# Substitutions in a minibinder against phosphoglycerate mutase

The target is 2,3-diphosphoglycerate-dependent phosphoglycerate mutase from Pseudomonadota.

Target sequence: MNGFADVADHYRSINIYWELNLNLYVVRHGETDANAEQRYLGALDVGLNAKGEAQAQELRLSIPSDAKTVIVSPLQRAQQTADIIFKDIDLPVVTVCGFRERSVGVFEGLTQTQARAQYPDLWRKNVTRGWNEAPTNGESIKDVVTRVAYELNQLIAAYRGESVVLIAHGFVAKTIRALAHQDFSDFFDWQLSNGCLLHVHLPEQFSPDFEHLMRTLPVQSAQ

Starting binder: SIKIEAKSPRSVEIEAGGNTYKLRNASPKGSKRFIEAVVAMLEAQGASKEQILEVLEALLAVLEEEAKKAKESGEPVDESSTEFLKKYIEALR

The predicted pose of the binder on its target:
């Protein structure tokens, strides 16, 4: 048994593997008034409230010092969060449309009570929780997973072995987490809070099996 | 197909496969990291070497025009960004 040679080979293997992974730090933008009022918020393009601005200021203390690139959703609340965090810091900022929040169509801006009252048939079908279903003019879970998985592969291709910060949204964050785990079983139980950060390591290649991922998504009764 | 537009020496817009990528520098300094991020994104989108050179040459043209305007107005001219980009283009050719 060649213990010294085995140890050296082991360290080289670990270093090569680690350098190939993308280190992704997913930030959910700071609070908006819609979040504070528990309203559906997807494509509706609202900005941070005062608490959200404070959360972004606090995040300056949490951003990894080795970050090479900032990726940001096109939506105002994400852009504002990034602007506060990275003000006058020498990093490129890349706006990526595919990391925008899930559009919830006719539910935009409504509380759950309002959505149920105004769209009782859509509400009864629990359309926000089905893999292929969406509120009228909204996106299904499959739609979001598809565009997020595509963009994650682009980030992996561009920035493997590096640390990247993504300023995005709650649904995008849970999607990325579930894709990183290749398992959607806790998808509706986990939520990233406003102004908080999720760290994931992404493998060199995503080839999501959407039929498998769909089967891991819990069946939910009406909300 | 890939469509690319240099909006300023610190801002590039890339359209590929129905997706839009807008790259900017958060600081008025630091052109090196910005150029590297632009190239990395273009490579991830499958851009050819010739397409990458076209983008970098467009950025250089915008940067040179900005420097010319600064010189004409009596403002300081920072030629380090122009020099870096010229060297990067030459190395890529």

All structures and binding effects here are model predictions, and experiments might show something different.

## T20S/A26K

Binder T20, on strand 3, only grazes target T95, V96 and C97, while A26, in the following loop, makes a backbone hydrogen bond with target L91. The modelled interaction gets stronger, and this mutant becomes the parent sequence. S20 pairs its backbone with target C97, extending the strand pairing. K26 lies against target V93 and hydrogen-bonds to the backbone of F86 and I89, whose carbonyls are natural partners for an amine. Binder N19 also picks up target Y150, and S27 and G30 bond to target D90. Either substitution could be responsible.

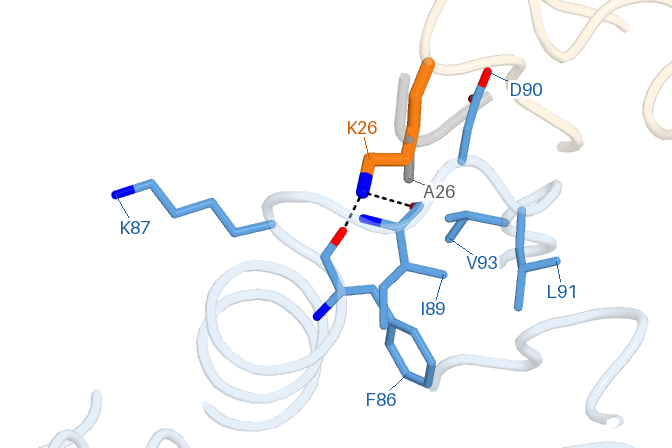
A26K near target F86, I89, L91 and V93, with the old side chain gray, the new one orange and the target blue. Throughout, dashed lines are the polar contacts of just the one model drawn; the discussion ignores those that don't recur across predictions.

## S27R/A44M

Binder S27 hydrogen-bonds to target D90, and A44, on helix 1, rests against target A157 and A158. By the model, this mutant is far less likely to bind, and it is dropped. No reliable placement emerges. Methionine may be too large where alanine sits so close to the target helix, though arginine could contribute.

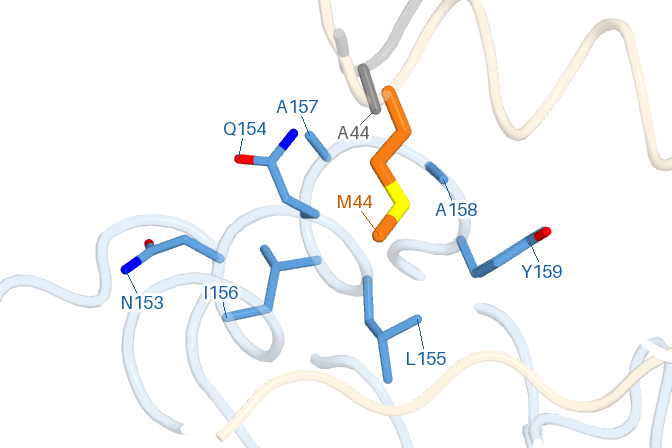
A44M, superposed on the parent's pose, with target Q154, A157 and A158.

## K26L/A44Y

Binder K26 bonds to the target backbone at F86 and I89, and A44 contacts target A157 and A158. Predicted binding falls sharply, so the parent sequence stays. Again the model cannot settle on a complex. A second bulky residue at 44 supports the idea of crowding, but leucine also removes the lysine's hydrogen-bonding group.

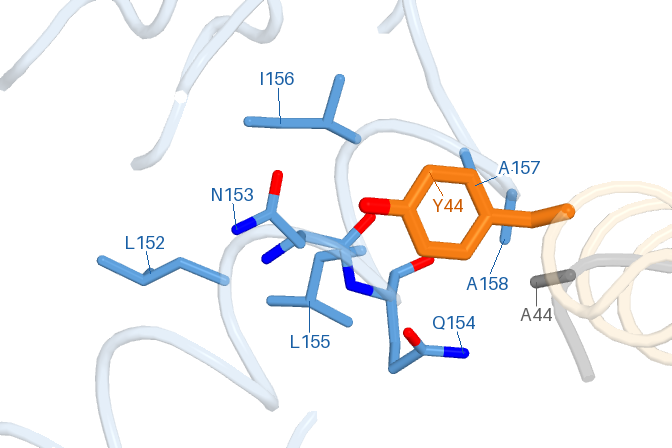
A44Y overlaid on the parent's pose, beside target Q154, A157 and A158.

## G17N/S27K

Binder G17, in a loop, has no persistent target contact, and S27 bonds to target D90. The modelled interaction is essentially unchanged, and neither substitution is kept. N17 brushes target Y150, while K27 lies along target D88 and D90 and bonds to the D88 backbone, perhaps an even trade. Position 27 can apparently hold a long basic residue, which shifts suspicion toward A44M in the earlier pair.

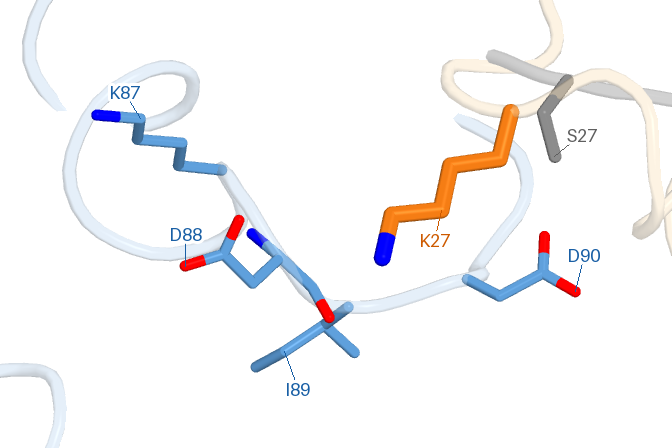
S27K beside target D88 and D90.

## R33Y

Binder R33, on helix 1, leans on target K68 and P92 and hydrogen-bonds to the K68 backbone. With tyrosine here the modelled interaction gets weaker, and arginine stays. Y33 retains only the P92 contact, and although binder S27 now packs against target D90, the ring probably cannot replace arginine's flexible reach to the backbone.

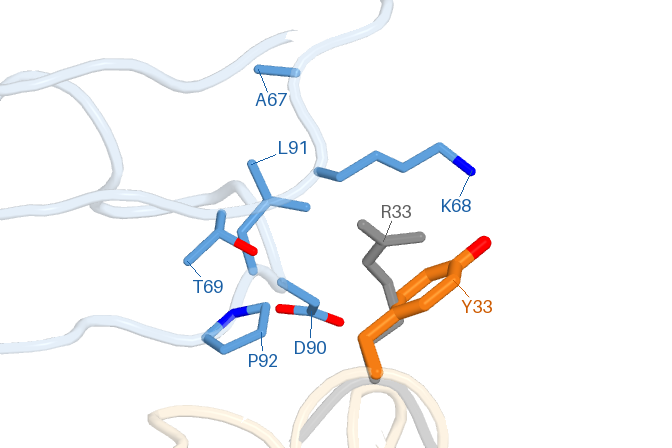
R33Y with target K68, T69 and P92.

## A37S

Binder A37, a turn further along the helix, sits against target P92. The mutant is much more likely to bind, by the model, and takes over as the parent sequence. S37 keeps the proline contact and adds a hydrogen bond to target Y159. This lone substitution accounts for the gain, probably by supplying a polar partner for the tyrosine with very little added bulk.

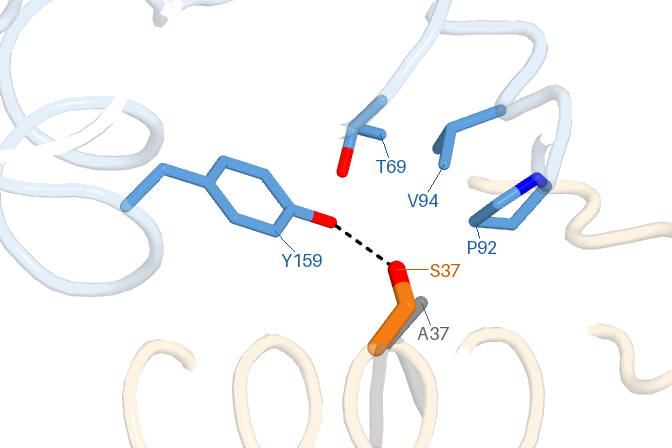
A37S among target T69, P92, V94 and Y159.

## R24K/A40G

Binder R24 pairs with and packs against target V93, hydrogen-bonds to Q79 and forms a salt bridge with D83. Binder A40 touches target A158. Predicted binding holds about level, and the parent sequence is retained. K24 keeps only the backbone pairing, G40 hardly reaches A158, and binder M41 now contacts that alanine. The arginine's polar contacts therefore seem dispensable here.

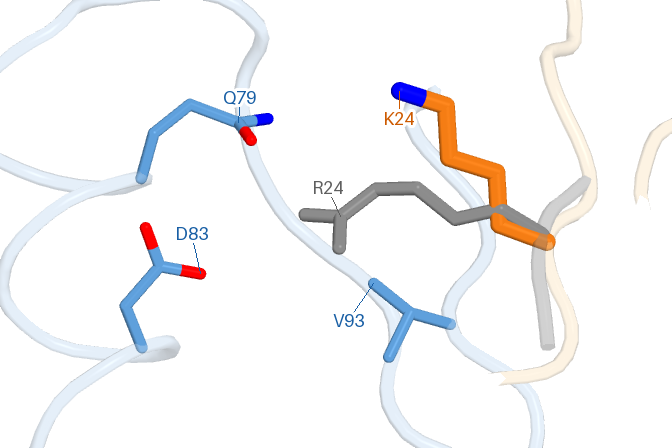
R24K with target Q79, D83 and V93.

## K22R/S37T

Binder K22 pairs its backbone with target T95, while S37 contacts target P92 and bonds to Y159. The modelled interaction becomes much weaker, and the mutant is set aside. R22 preserves the pairing and adds packing on T95. T37 touches P92 and Y159 but lacks the hydrogen bond, and binder A44 loses target A157 and A158. Threonine's extra methyl may displace the helix, although R22 cannot be excluded as a cause.

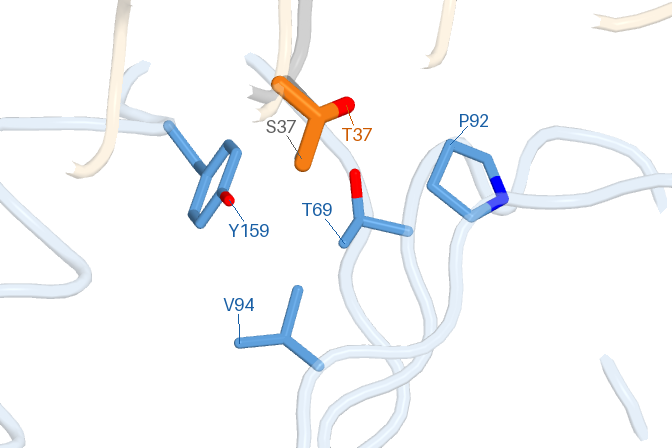
S37T next to target P92 and Y159.

## R33I/A40M

In the current parent sequence, R33 contacts target K68 and P92, bonds to the K68 backbone and T69, and forms a salt bridge with E162. Binder A40 meets target A158. The model makes binding far less likely, so both substitutions are discarded. I33 keeps only P92. M40 spreads across target K68, A158 and Y159, and binder F34 reaches P92. The added packing seems unable to replace arginine's polar network, consistent with R33Y, and M40 may carry its own cost.

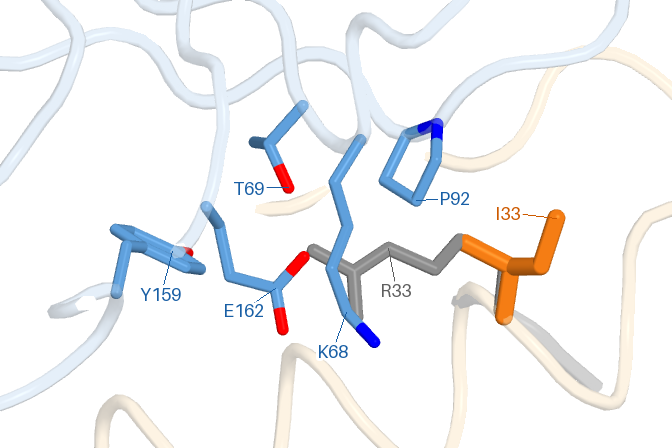
R33I with target K68, T69, P92 and E162.

## N19V/L23V

On strand 3, binder N19 lies against target Y150 and L23 against target V94. A large drop in predicted binding leaves the parent sequence in place. V19 only skims target Y150 and E151, while V23 still contacts V94. These modest differences hardly explain so large a loss, though valine offers no polar group at 19 and less hydrophobic surface at 23.

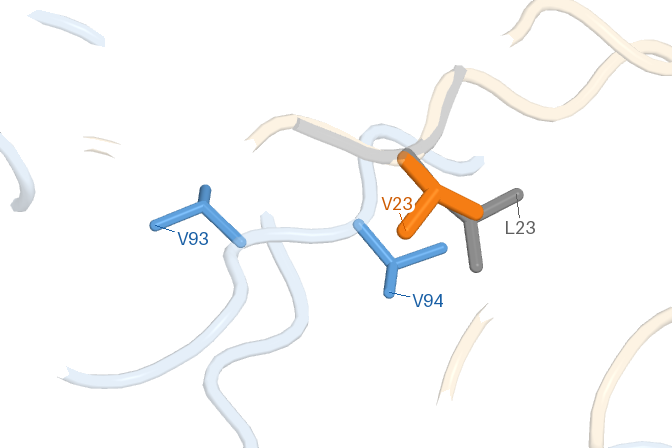
L23V beside target V93 and V94.

## N19S/T82I

Binder N19 contacts target Y150, whereas T82, on helix 3, makes no lasting contact with the target. Here the modelled interaction strengthens, and both substitutions pass into the parent sequence. S19 hydrogen-bonds to target E151, whose carboxylate suits a hydroxyl. Binder R24 loses its links to target Q79 and D83, again suggesting they are optional. The serine bond is the visible explanation, but I82, still away from the interface, might act through the binder's fold.

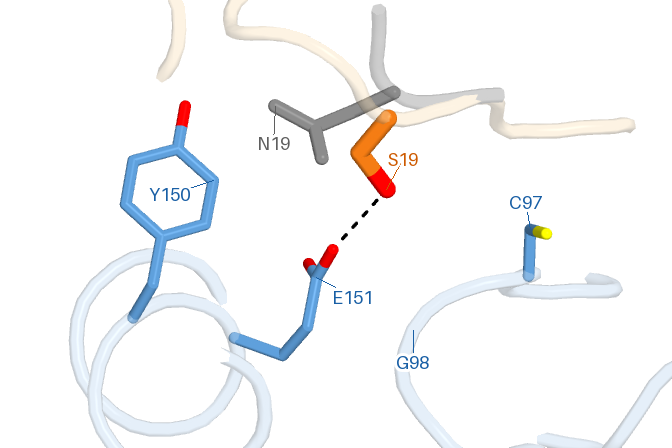
N19S near target Y150 and E151.

## A16R/S37R

Binder A16, on strand 2, is in marginal contact with target Y150, and S37 meets target P92 and Y159. This mutant is less likely to bind, by the model, and is not carried forward. R16 merely grazes target Y150 and Q154. R37 contacts target T69, P92 and Y159, bonds to Y159 through its backbone and forms a salt bridge with E162. Binder R24 regains target D83 and A40 touches Y159, but K26 loses its bond to target I89. As with threonine, a larger residue at 37 may disturb the fit despite the new contacts, though R16's share is unknown.

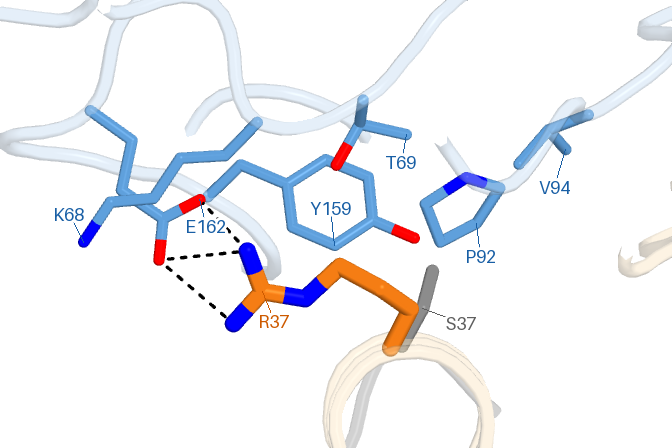
S37R with target T69, P92, Y159 and E162.

## R24K/S27A

Binder R24 now pairs with and packs against target V93, and S27 bonds to target D90. The modelled interaction weakens, so the parent sequence stands. K24 keeps the backbone pairing, and A27 touches D90 without a hydrogen bond. Binder K26 swaps its bonds to target F86 and I89 for a salt bridge with D83. Since R24K was tolerated in another background, losing the serine hydroxyl is the likelier cause.

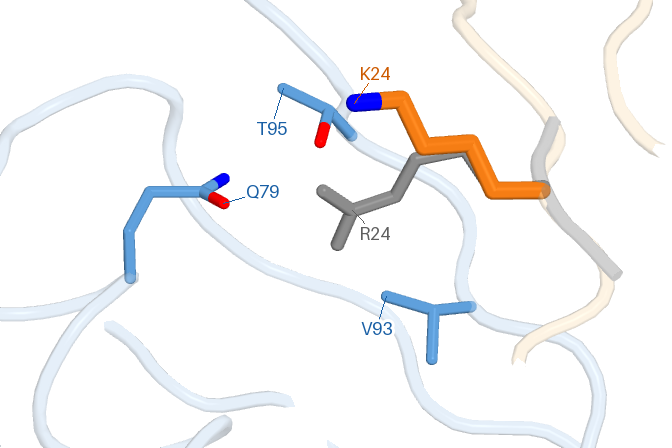
R24K with target Q79, V93 and T95.

## K22Q

Binder K22 meets target T95 through its backbone. Glutamine leaves predicted binding much as it was, and lysine is retained. The pairing persists, and binder R24 recovers its bond to target Q79. A main-chain contact plausibly cares little about the side chain, which also points toward S37T in the earlier K22R/S37T result.

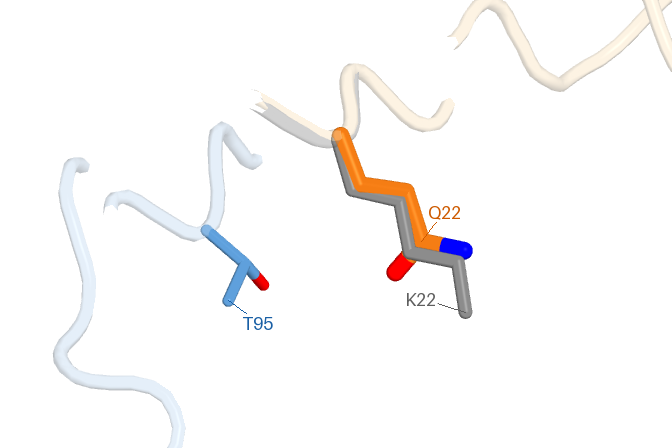
K22Q opposite target T95.

## L23K/K26R

Binder L23 covers target V94, while K26 contacts target V93 and bonds to the backbone of F86 and I89. Binding becomes much less likely in the model, and the mutant is rejected. There is no dependable pose to inspect. A charge against hydrophobic V94 is probably costly, and arginine may not fit the lysine's site, but the two effects cannot be separated.

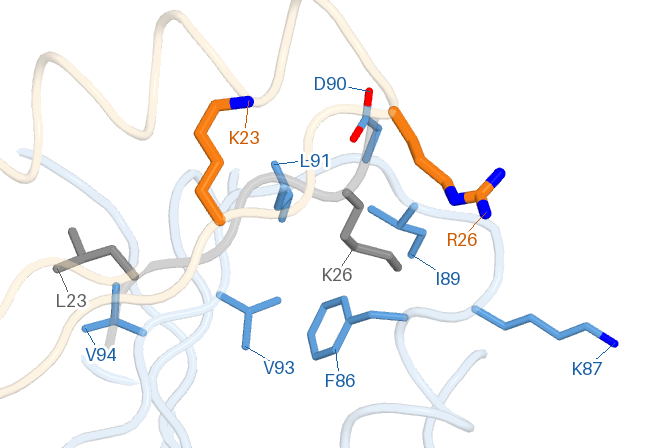
L23K/K26R placed on the parent's pose, with target F86, I89, V93 and V94.

## The resulting design

The best design carries N19S/T20S/A26K/A37S/T82I. Its modelled interaction is much stronger than the starting binder's, and the interface is predicted with confidence.

Final binder: SIKIEAKSPRSVEIEAGGSSYKLRNKSPKGSKRFIESVVAMLEAQGASKEQILEVLEALLAVLEEEAKKAKESGEPVDESSIEFLKKYIEALR

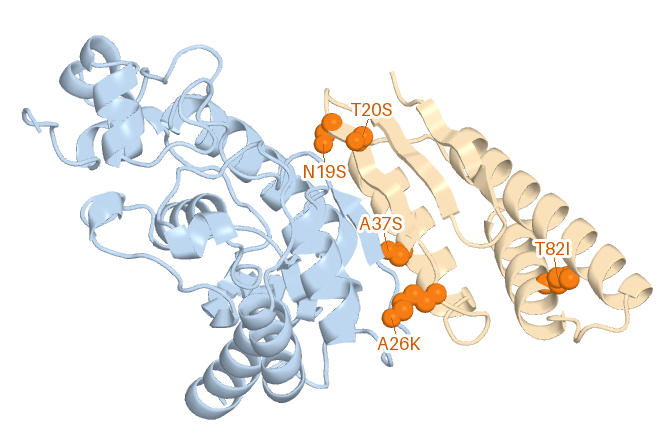
The final complex, with the target pale blue, the binder pale orange and the substituted side chains as orange spheres.

## What this target wants

The predictions favor a binder strand whose backbone, at 20, 22 and 24, pairs with target C97, T95 and V93, with some side-chain freedom at 22 and 24. Along it, they favor serine at 19 for target E151, Y21 against V96 and E151, and leucine at 23 over V94. In the following loop, lysine at 26 suits the target backbone at F86 and I89, and a hydrogen-bond donor at 27 suits the region around D90.

On helix 1, the clearest predicted preferences, each tested alone, are arginine at 33, which reaches target K68, T69 and E162, and serine at 37, against P92 and Y159. Binder M41 and Q45 complete this face at target Y159 and Q154, with alanines at 40 and 44 against the target helix around A158. Mostly on the evidence of paired substitutions, the predictions disfavor extra bulk at 37, 40 and 44, a shorter or charged residue at 23, and giving up the polar groups at 26, 27 and 33.